The target is spore coat protein from the Terrabacteria group.

Target sequence: MNCTNKNGNCINEILSVILVLQENACPENCLDTCDRPMLGGGANCLICNTRPVMLYTCCANGQPWSMPIAKEATACAAGTTSDTCSTVFRVEKIEGNCCTFRVLVTNPDETSLNPYVSTNSFFTMDCSCLCCIRCLTDCYVDCVC

Starting minibinder sequence: GSYYILFTLKYQYKKSISEKELIKKINKIFKKYKKKLKIDGVLYYYDEEDKILTIELYKIELN

The predicted pose of the binder on its target:
Amino acid sequence: MNCTNKNGNCINEILSVILVLQENACPENCLDTCDRPMLGGGANCLICNTRPVMLYTCCANGQPWSMPIAKEATACAAGTTSDTCSTVFRVEKIEGNCCTFRVLVTNPDETSLNPYVSTNSFFTMDCSCLCCIRCLTDCYVDCVC
Amino acid sequence: GSYYILFTLKYQYKKSISEKELIKKINKIFKKYKKKLKIDGVLYYYDEEDKILTIELYKIELN
């Protein structure tokens, strides 16, 4: 594999902080960095349990990692967001370099303050394959434990 | 820059399995096949109604 982050345990460390914050739920802060110590602090989310991320592999050419939202979806090309593919994820578990993410989708209910809904689609990857993560605004996602 | 599926596994359960237990099982499968098949990850979906776990082992495409 020529597309690995040879300098980069920092992404694993940032994801580990995000995971701890999500496990403790209901953080509040005003900082907008991926490693800030609390979730929340936006006017649109009084109770937050998720810091969604977009992921970029080292071979991505600036396109975000895309994964299917359901079991029978066609494989997703990088950068693709559609009815069957999403680029927004919630970290669920980390064991060494083995990082597990849940696929999130845009909430179709435009009246809801929750920008994403959960799916039962997950993926695990070697996090050494990641070169960049983008942290999105803290939010609440229903039905995540 | 995408991925391709090498192999698909399906498991049928008699009773509902918790999300934490599913994630533990998937991580064990990933570790088992990581060296054997040189995979980069595992994509999975659990159908709660049918209690079927579908697992796809994938590699990340180079450029």

All structures and outcomes here are computed predictions, and no binding was measured.

Problem: Round 1 makes the swap I5L in the binder's first strand, where I5 has no lasting contact with the target. What does this change of shape do?

Solution: Predicted affinity falls sharply, and the binder cannot be placed reliably. Contacts do not explain this, though beta-branched isoleucine may suit the strand better. The starting design remains the template, the best design so far and the base for new swaps.

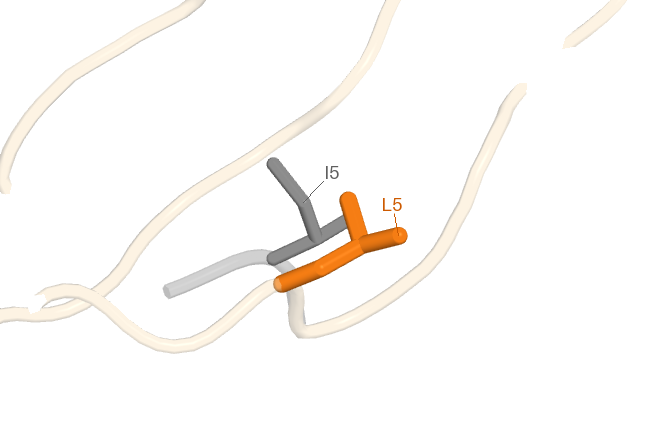
The I5L swap, with the old side chain gray and the new one orange; target residues, blue in close-ups, are too distant to appear. Only one of the repeated predictions is pictured each time, with dashes for its possible hydrogen bonds; the text follows the consensus of the predictions, so the two can differ.

Problem: In the binder's second strand, V42 forms a backbone hydrogen bond with target T124. How does V42T fare in round 2?

Solution: It comes out far behind in the prediction, without a dependable binding mode. Threonine could make the same backbone bond, so its hydroxyl may be unwelcome in a spot that prefers a nonpolar side chain.

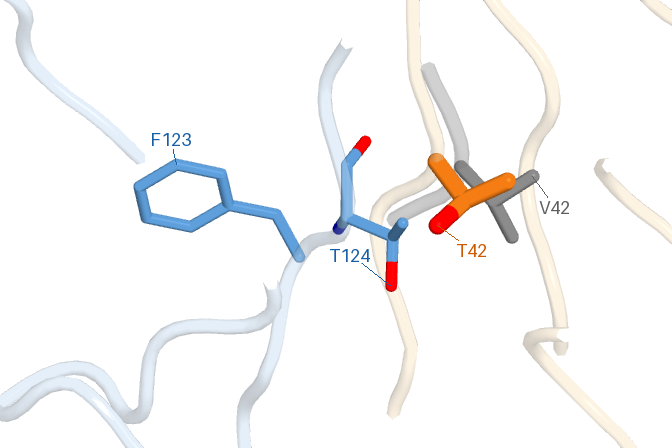
V42T beside target F123 and T124.

Problem: Round 3 tries E19R/K24D/N63R. On the binder's helix, E19 forms a salt bridge with target R102, rests on F122 and lies near E92. Binder K24 and N63 graze target K93 and C59, respectively. What follows from these charge changes?

Solution: The set is predicted to be strongly deleterious, and its placement is uncertain. R19 would face the positive target R102, a plausible cost that cannot be separated from the other swaps.

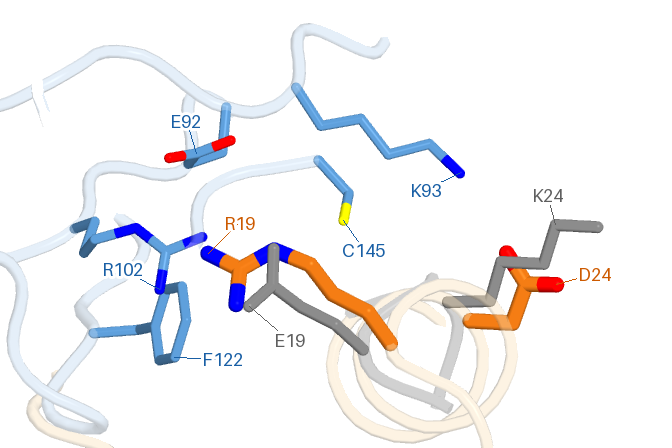
E19R and K24D with target E92, K93, R102 and F122.

Problem: Binder S2 hydrogen-bonds to the backbone of target A78. Binder F30 covers target C98, T124, M125 and D126, while binder Y45 lies against target A70, K71, N120 and S121. What does S2A/F30W/Y45L do in round 4?

Solution: Predicted affinity falls. A2 loses the hydrogen bond, W30 misses target M125, and L45 misses target N120. Together these losses may outweigh a new salt bridge from binder D50 to target K71.

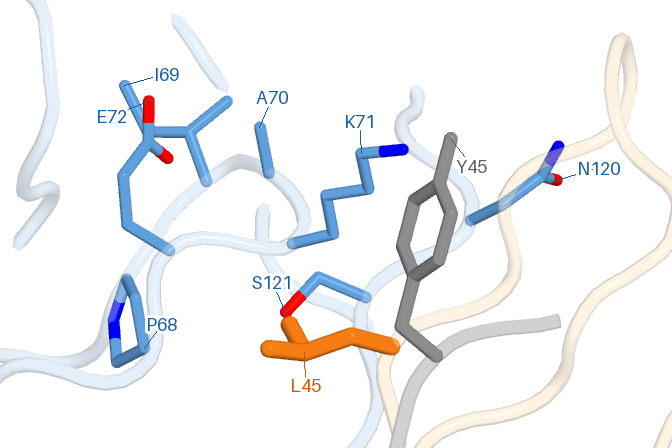
Y45L among target A70, K71, N120 and S121.

Problem: Round 5 tests N27H/I60Y. Binder N27 touches target C98 and hydrogen-bonds to T100 and T124. In the binder's third strand, I60 meets target W65 and C129. How do rings fare here?

Solution: The variant is far inferior by the score, with no trustworthy arrangement on the target. Either ring might crowd its site, and histidine may not reproduce the asparagine's bonds.

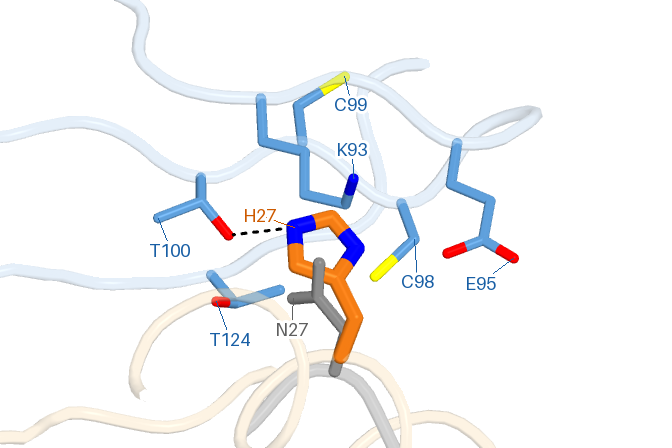
N27H near target C98, T100 and T124.

Problem: E56, in the binder's third strand, makes no consistent target contact. What is the effect of E56Y in round 6?

Solution: Predicted affinity falls steeply, and the complex becomes uncertain. No lost contact accounts for this; an effect on the binder's own fold or charge is possible.

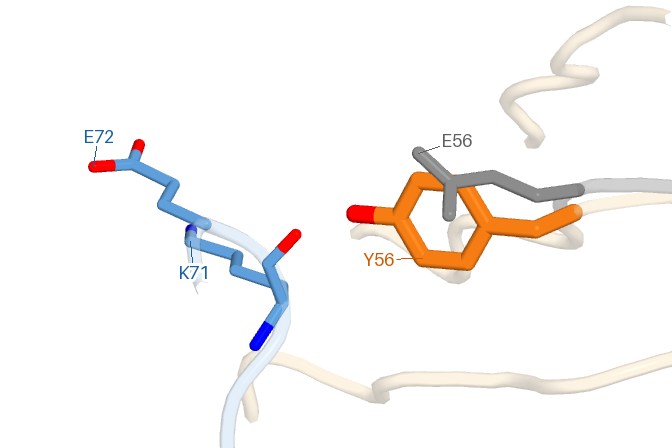
E56Y with target K71 and E72.

Problem: Round 7 brings F7Y/D40S/L43I to the binder's strands. F7 has no regular target partner, D40 pairs its backbone with target D126, and L43 rests on target M67 and P68. How does the trio compare?

Solution: It comes out ahead in the prediction and becomes the template. I43 adds target F123 to its contacts, and binder V42 gains another hydrogen bond to target T124. Y7 stays off the interface, and S40 gives up the backbone pairing. Isoleucine may steady the pairing strand, but no swap is tested alone.

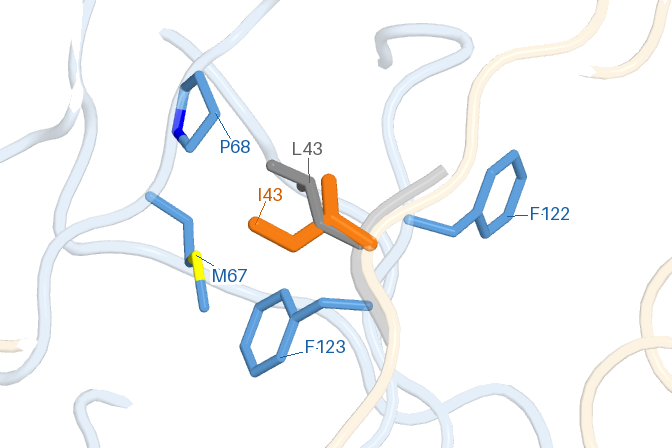
L43I against target M67, P68 and F123.

Problem: Binder I23 leans on target K93 and T100, binder V42 bonds to target T124, and binder I43 contacts target M67, P68 and F123. What happens with I23R/V42Q/I43E in round 8?

Solution: The combination is predicted to be highly deleterious and yields no reliable complex. One likely burden is the charge of E43 against a nonpolar patch, though all three swaps add polarity.

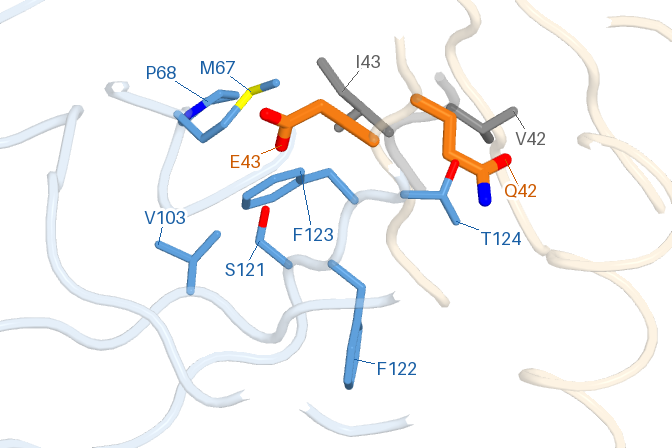
I43E and V42Q with target M67, P68, F123 and T124.

Problem: Round 9 adds a hydroxyl to the binder's helix through F30Y. In the template, F30 sits against target C98 and T124. Does the extra group matter?

Solution: The variant is inferior by the score. Y30 retains only target C98, and binder I23 loses target T100. The hydroxyl finds no hydrogen bond on the target and may nudge the helix out of position.

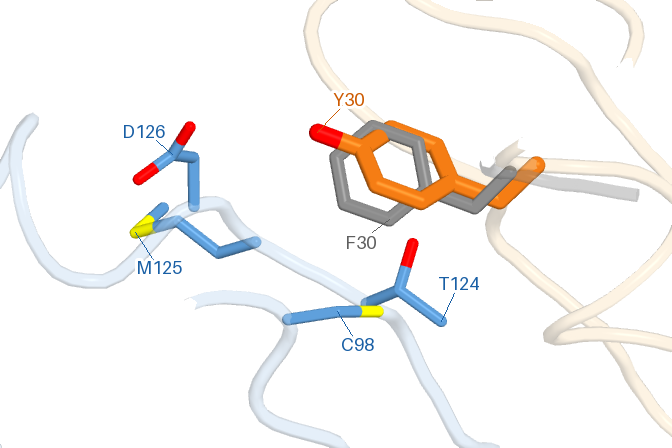
F30Y beside target C98, T124, M125 and D126.

Problem: Round 10 combines N27H/F30V/S40F. Binder N27 hydrogen-bonds to target T100, F30 covers target C98 and T124, and S40 brushes target T124 through D126. How does this redistribution of bulk fare?

Solution: It finishes far behind in the prediction, with no settled placement. Valine may be too short to replace the ring, but either of the other swaps could also be responsible.

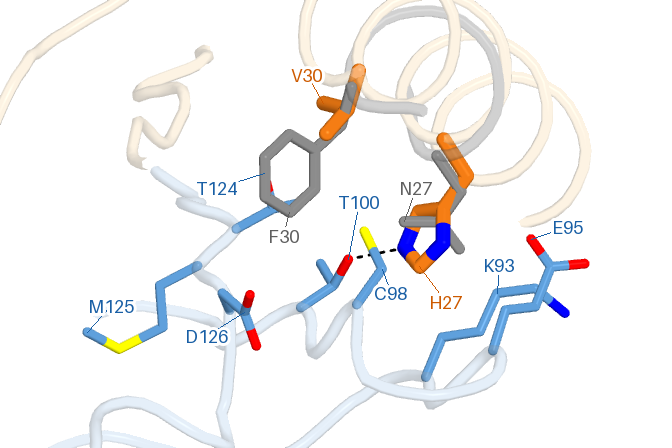
N27H and F30V facing target C98, T100 and T124.

Problem: Binder Y58 lies on target W65 and M67 and hydrogen-bonds to the T124 backbone. Binder E19 pairs with target R102, and binder N63 skims target C59. What does E19Q/Y58R/N63Q do in round 11?

Solution: Predicted affinity falls a long way, and the new contacts cannot be trusted. Removing a salt bridge while putting a charge beside nonpolar target residues is a plausible cause.

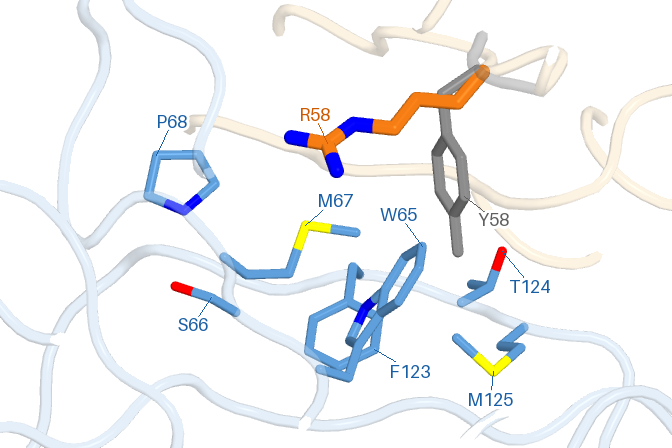
Y58R near target W65, M67 and T124.

Problem: Round 12 places two aromatics on the binder's helix, N27W/K34Y. They replace N27's hydrogen bond to target T100 and K34's salt bridge to target D126. What is the result?

Solution: By the score, the pair is greatly inferior. W27 hydrogen-bonds to target E95 and touches C98, while Y34 hydrogen-bonds to target D126. Binder I23 and F30 lose target T100 and T124, respectively, suggesting that the added bulk displaces the helix.

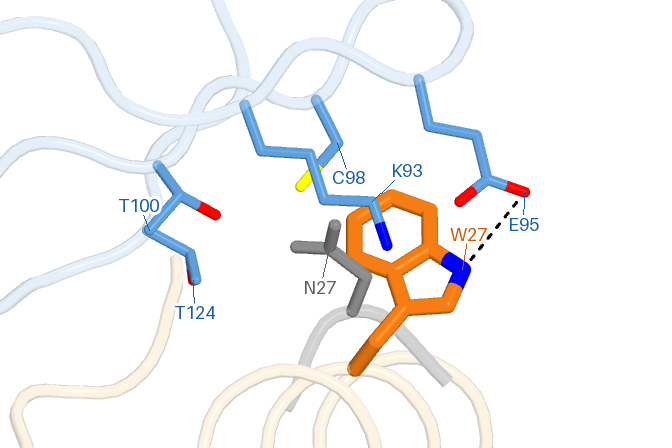
N27W among target E95, C98 and T100.

Problem: At the binder's N terminus, G1 grazes target A77. Binder Y3 nestles among target W65, M67, A75 and C76, hydrogen-bonding to the C76 backbone. How does G1L/Y3F do in round 13?

Solution: It is predicted to be strongly deleterious. L1 gains target T57, A60 and W65 and a backbone bond to A78, but F3 lacks the bond to target C76, and binder I60 leaves target C129. The tyrosine hydroxyl may be worth more than the added packing, although the swaps are not separated.

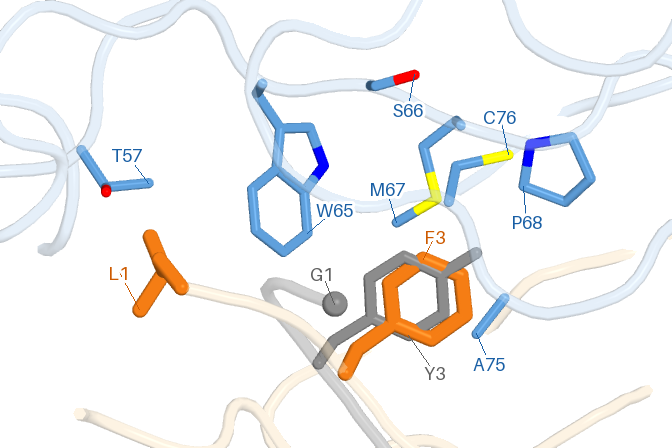
Y3F and G1L with target T57, W65, M67 and C76.

Problem: Round 14 tries S2V/K10W/V42E. Binder S2 touches target W65 and bonds to the A78 backbone, binder K10 sits near the like-charged target K71, and binder V42 bonds to target T124. Which way does the prediction move?

Solution: Predicted affinity falls heavily, and no convincing binding mode emerges. The cause is ambiguous, but the result fits the earlier suggestion that binder position 42 dislikes polar side chains.

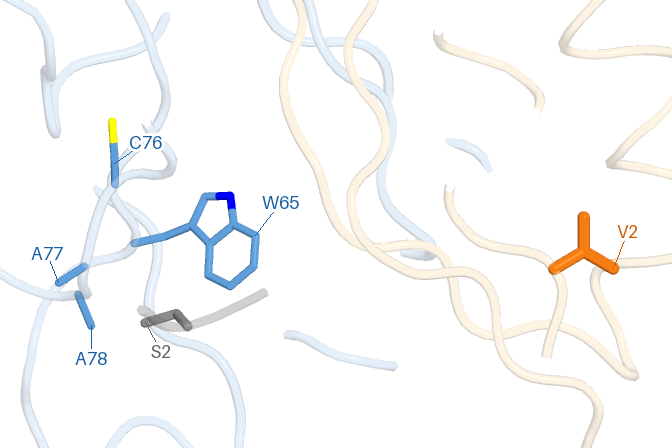
S2V beside target W65, C76, A77 and A78.

Problem: Round 15 makes the single swap I23R, where the binder's isoleucine rests on target K93 and T100. What does arginine do on its own?

Solution: Predicted affinity rises, and R23 joins the template. It keeps both contacts and adds a salt bridge to target E92, although binder N27 and K31 lose their bonds to target T100 and E95. Arginine's long stem probably preserves the packing while its tip reaches the acid. This points to the strand swaps as the trouble in round 8.

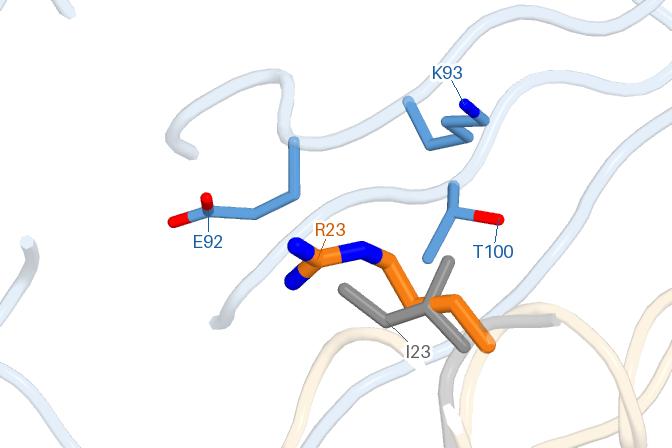
I23R with target E92, K93 and T100.

Problem: Binder F30 now contacts target C98, T124 and M125, and binder V42 both touches and bonds to target T124. Binder Y44 lies on target T100 and F122, pairing backbones with the latter. What comes of F30Y/V42A/Y44L in round 16?

Solution: The design lands far behind in the prediction. The backbone bonds survive, but Y30 keeps only target C98, A42 stops packing against target T124, and L44 misses target T100. Thinner side-chain packing is the likely cost, and F30Y was already unfavorable alone.

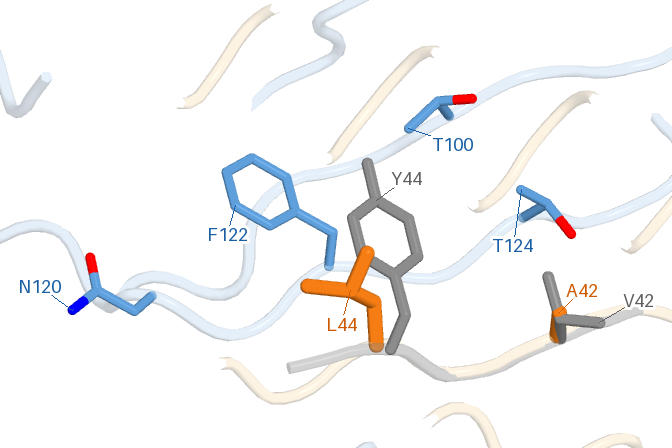
Y44L and V42A along target T100, F122 and T124.

Problem: Round 17 introduces K10Q/Y11K/I26P. The binder's first-strand K10 and Y11 have no persistent target contacts, and its helical I26 only brushes target T124. How do these swaps fare?

Solution: They are predicted to be beneficial and are all carried forward. Q10 grazes target K71, while K11 and P26 make no firm contact. Binder Y46 gains a backbone bond to target N120, but some packing is lost elsewhere. Proline usually disturbs a helix and might adjust its seating here; the contacts offer no clear explanation.

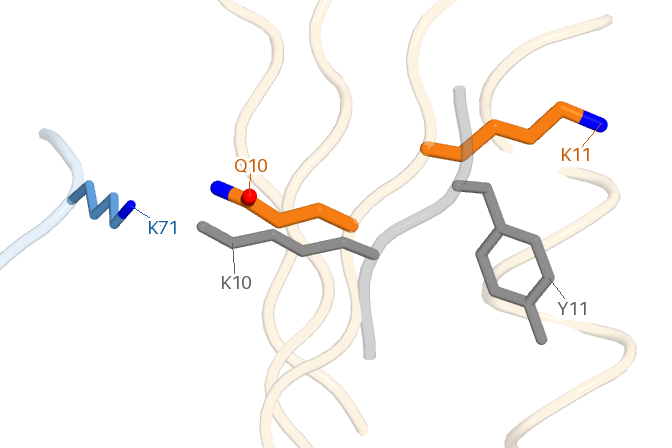
K10Q and Y11K with target K71.

Problem: In this template, binder N27 hydrogen-bonds to target E95, and binder Y44 still meets target T100 and F122. What does N27V/Y44L do in round 18?

Solution: The pair is superior by the score and becomes the template. V27 fits against target K93, E95 and C98. L44 keeps its backbone bond and contact with target F122, which binder L22 now also reaches. Compact nonpolar side chains may let the helix settle more closely, though neither swap earns sole credit.

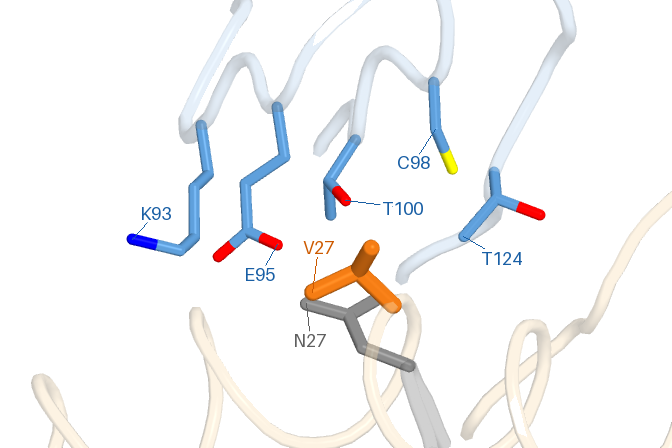
N27V among target K93, E95 and C98.

Problem: Round 19 tests Q10G/R23M. Binder Q10 lightly touches target K71, while binder R23 now rests against target E92, near the positive R102. What happens without the arginine's charge and the glutamine's side chain?

Solution: The variant comes out behind in the prediction, so the template stands. M23 contacts target E92 and F122, G10 has no stable partner, and binder V27 and Y46 lose packing against target K93 and N120. Glycine may loosen the strand, or methionine may forfeit an attraction to target E92.

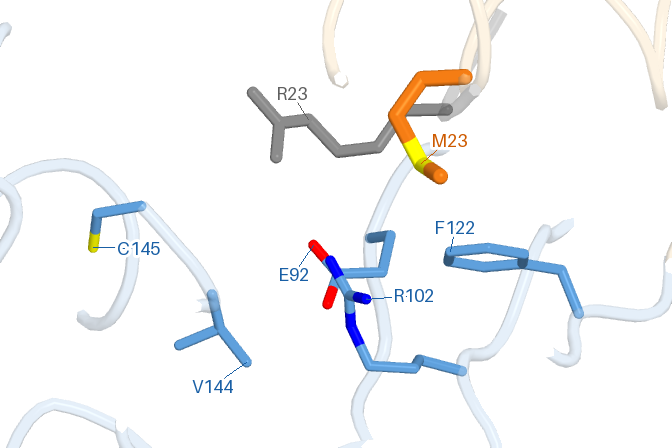
R23M near target E92, R102 and F122.

The best design is the round 18 template, far superior to the start by the score, with a confidently predicted interface. It carries F7Y/K10Q/Y11K/I23R/I26P/N27V/D40S/L43I/Y44L.

Final sequence: GSYYILYTLQKQYKKSISEKELRKKPVKIFKKYKKKLKISGVILYYDEEDKILTIELYKIELN

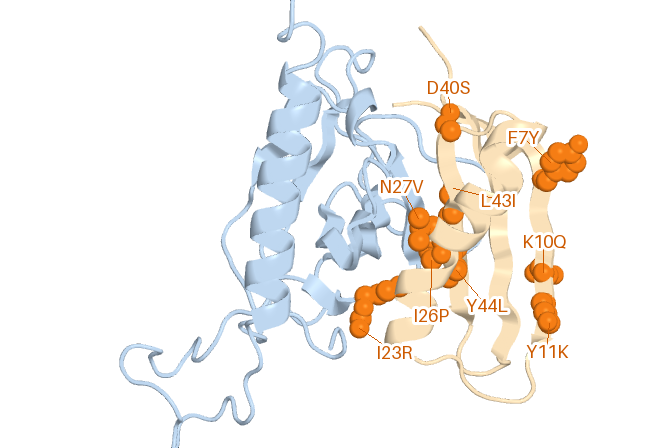
The final complex, with the target pale blue, the binder pale orange and side chains that differ from the start as orange spheres.

The predictions favor a binder strand whose positions 42, 44 and 46 pair backbones with target T124, F122 and N120. Its preferred side chains are largely nonpolar: valine at 42, isoleucine at 43 against target M67, leucine or tyrosine at 44, and tyrosine at 45 beside target A70 and K71. Binder tyrosines 3 and 58 combine packing on target W65 with hydrogen bonds to the target backbone, and binder I60 adds to that packing.

On the binder's helix, the predictions favor glutamate at 19 for target R102, arginine at 23 near target E92, valine at 27 (tested together with L44), and phenylalanine at 30 on target C98, with binder K31 pairing with target E95. They disfavor polar side chains at binder positions 42 and 43, rings at 27 and tyrosine at 30, although much of this evidence comes from combined swaps. They also favor keeping binder I5 and E56, where single swaps sharply lower predicted affinity even though neither residue holds on to the target.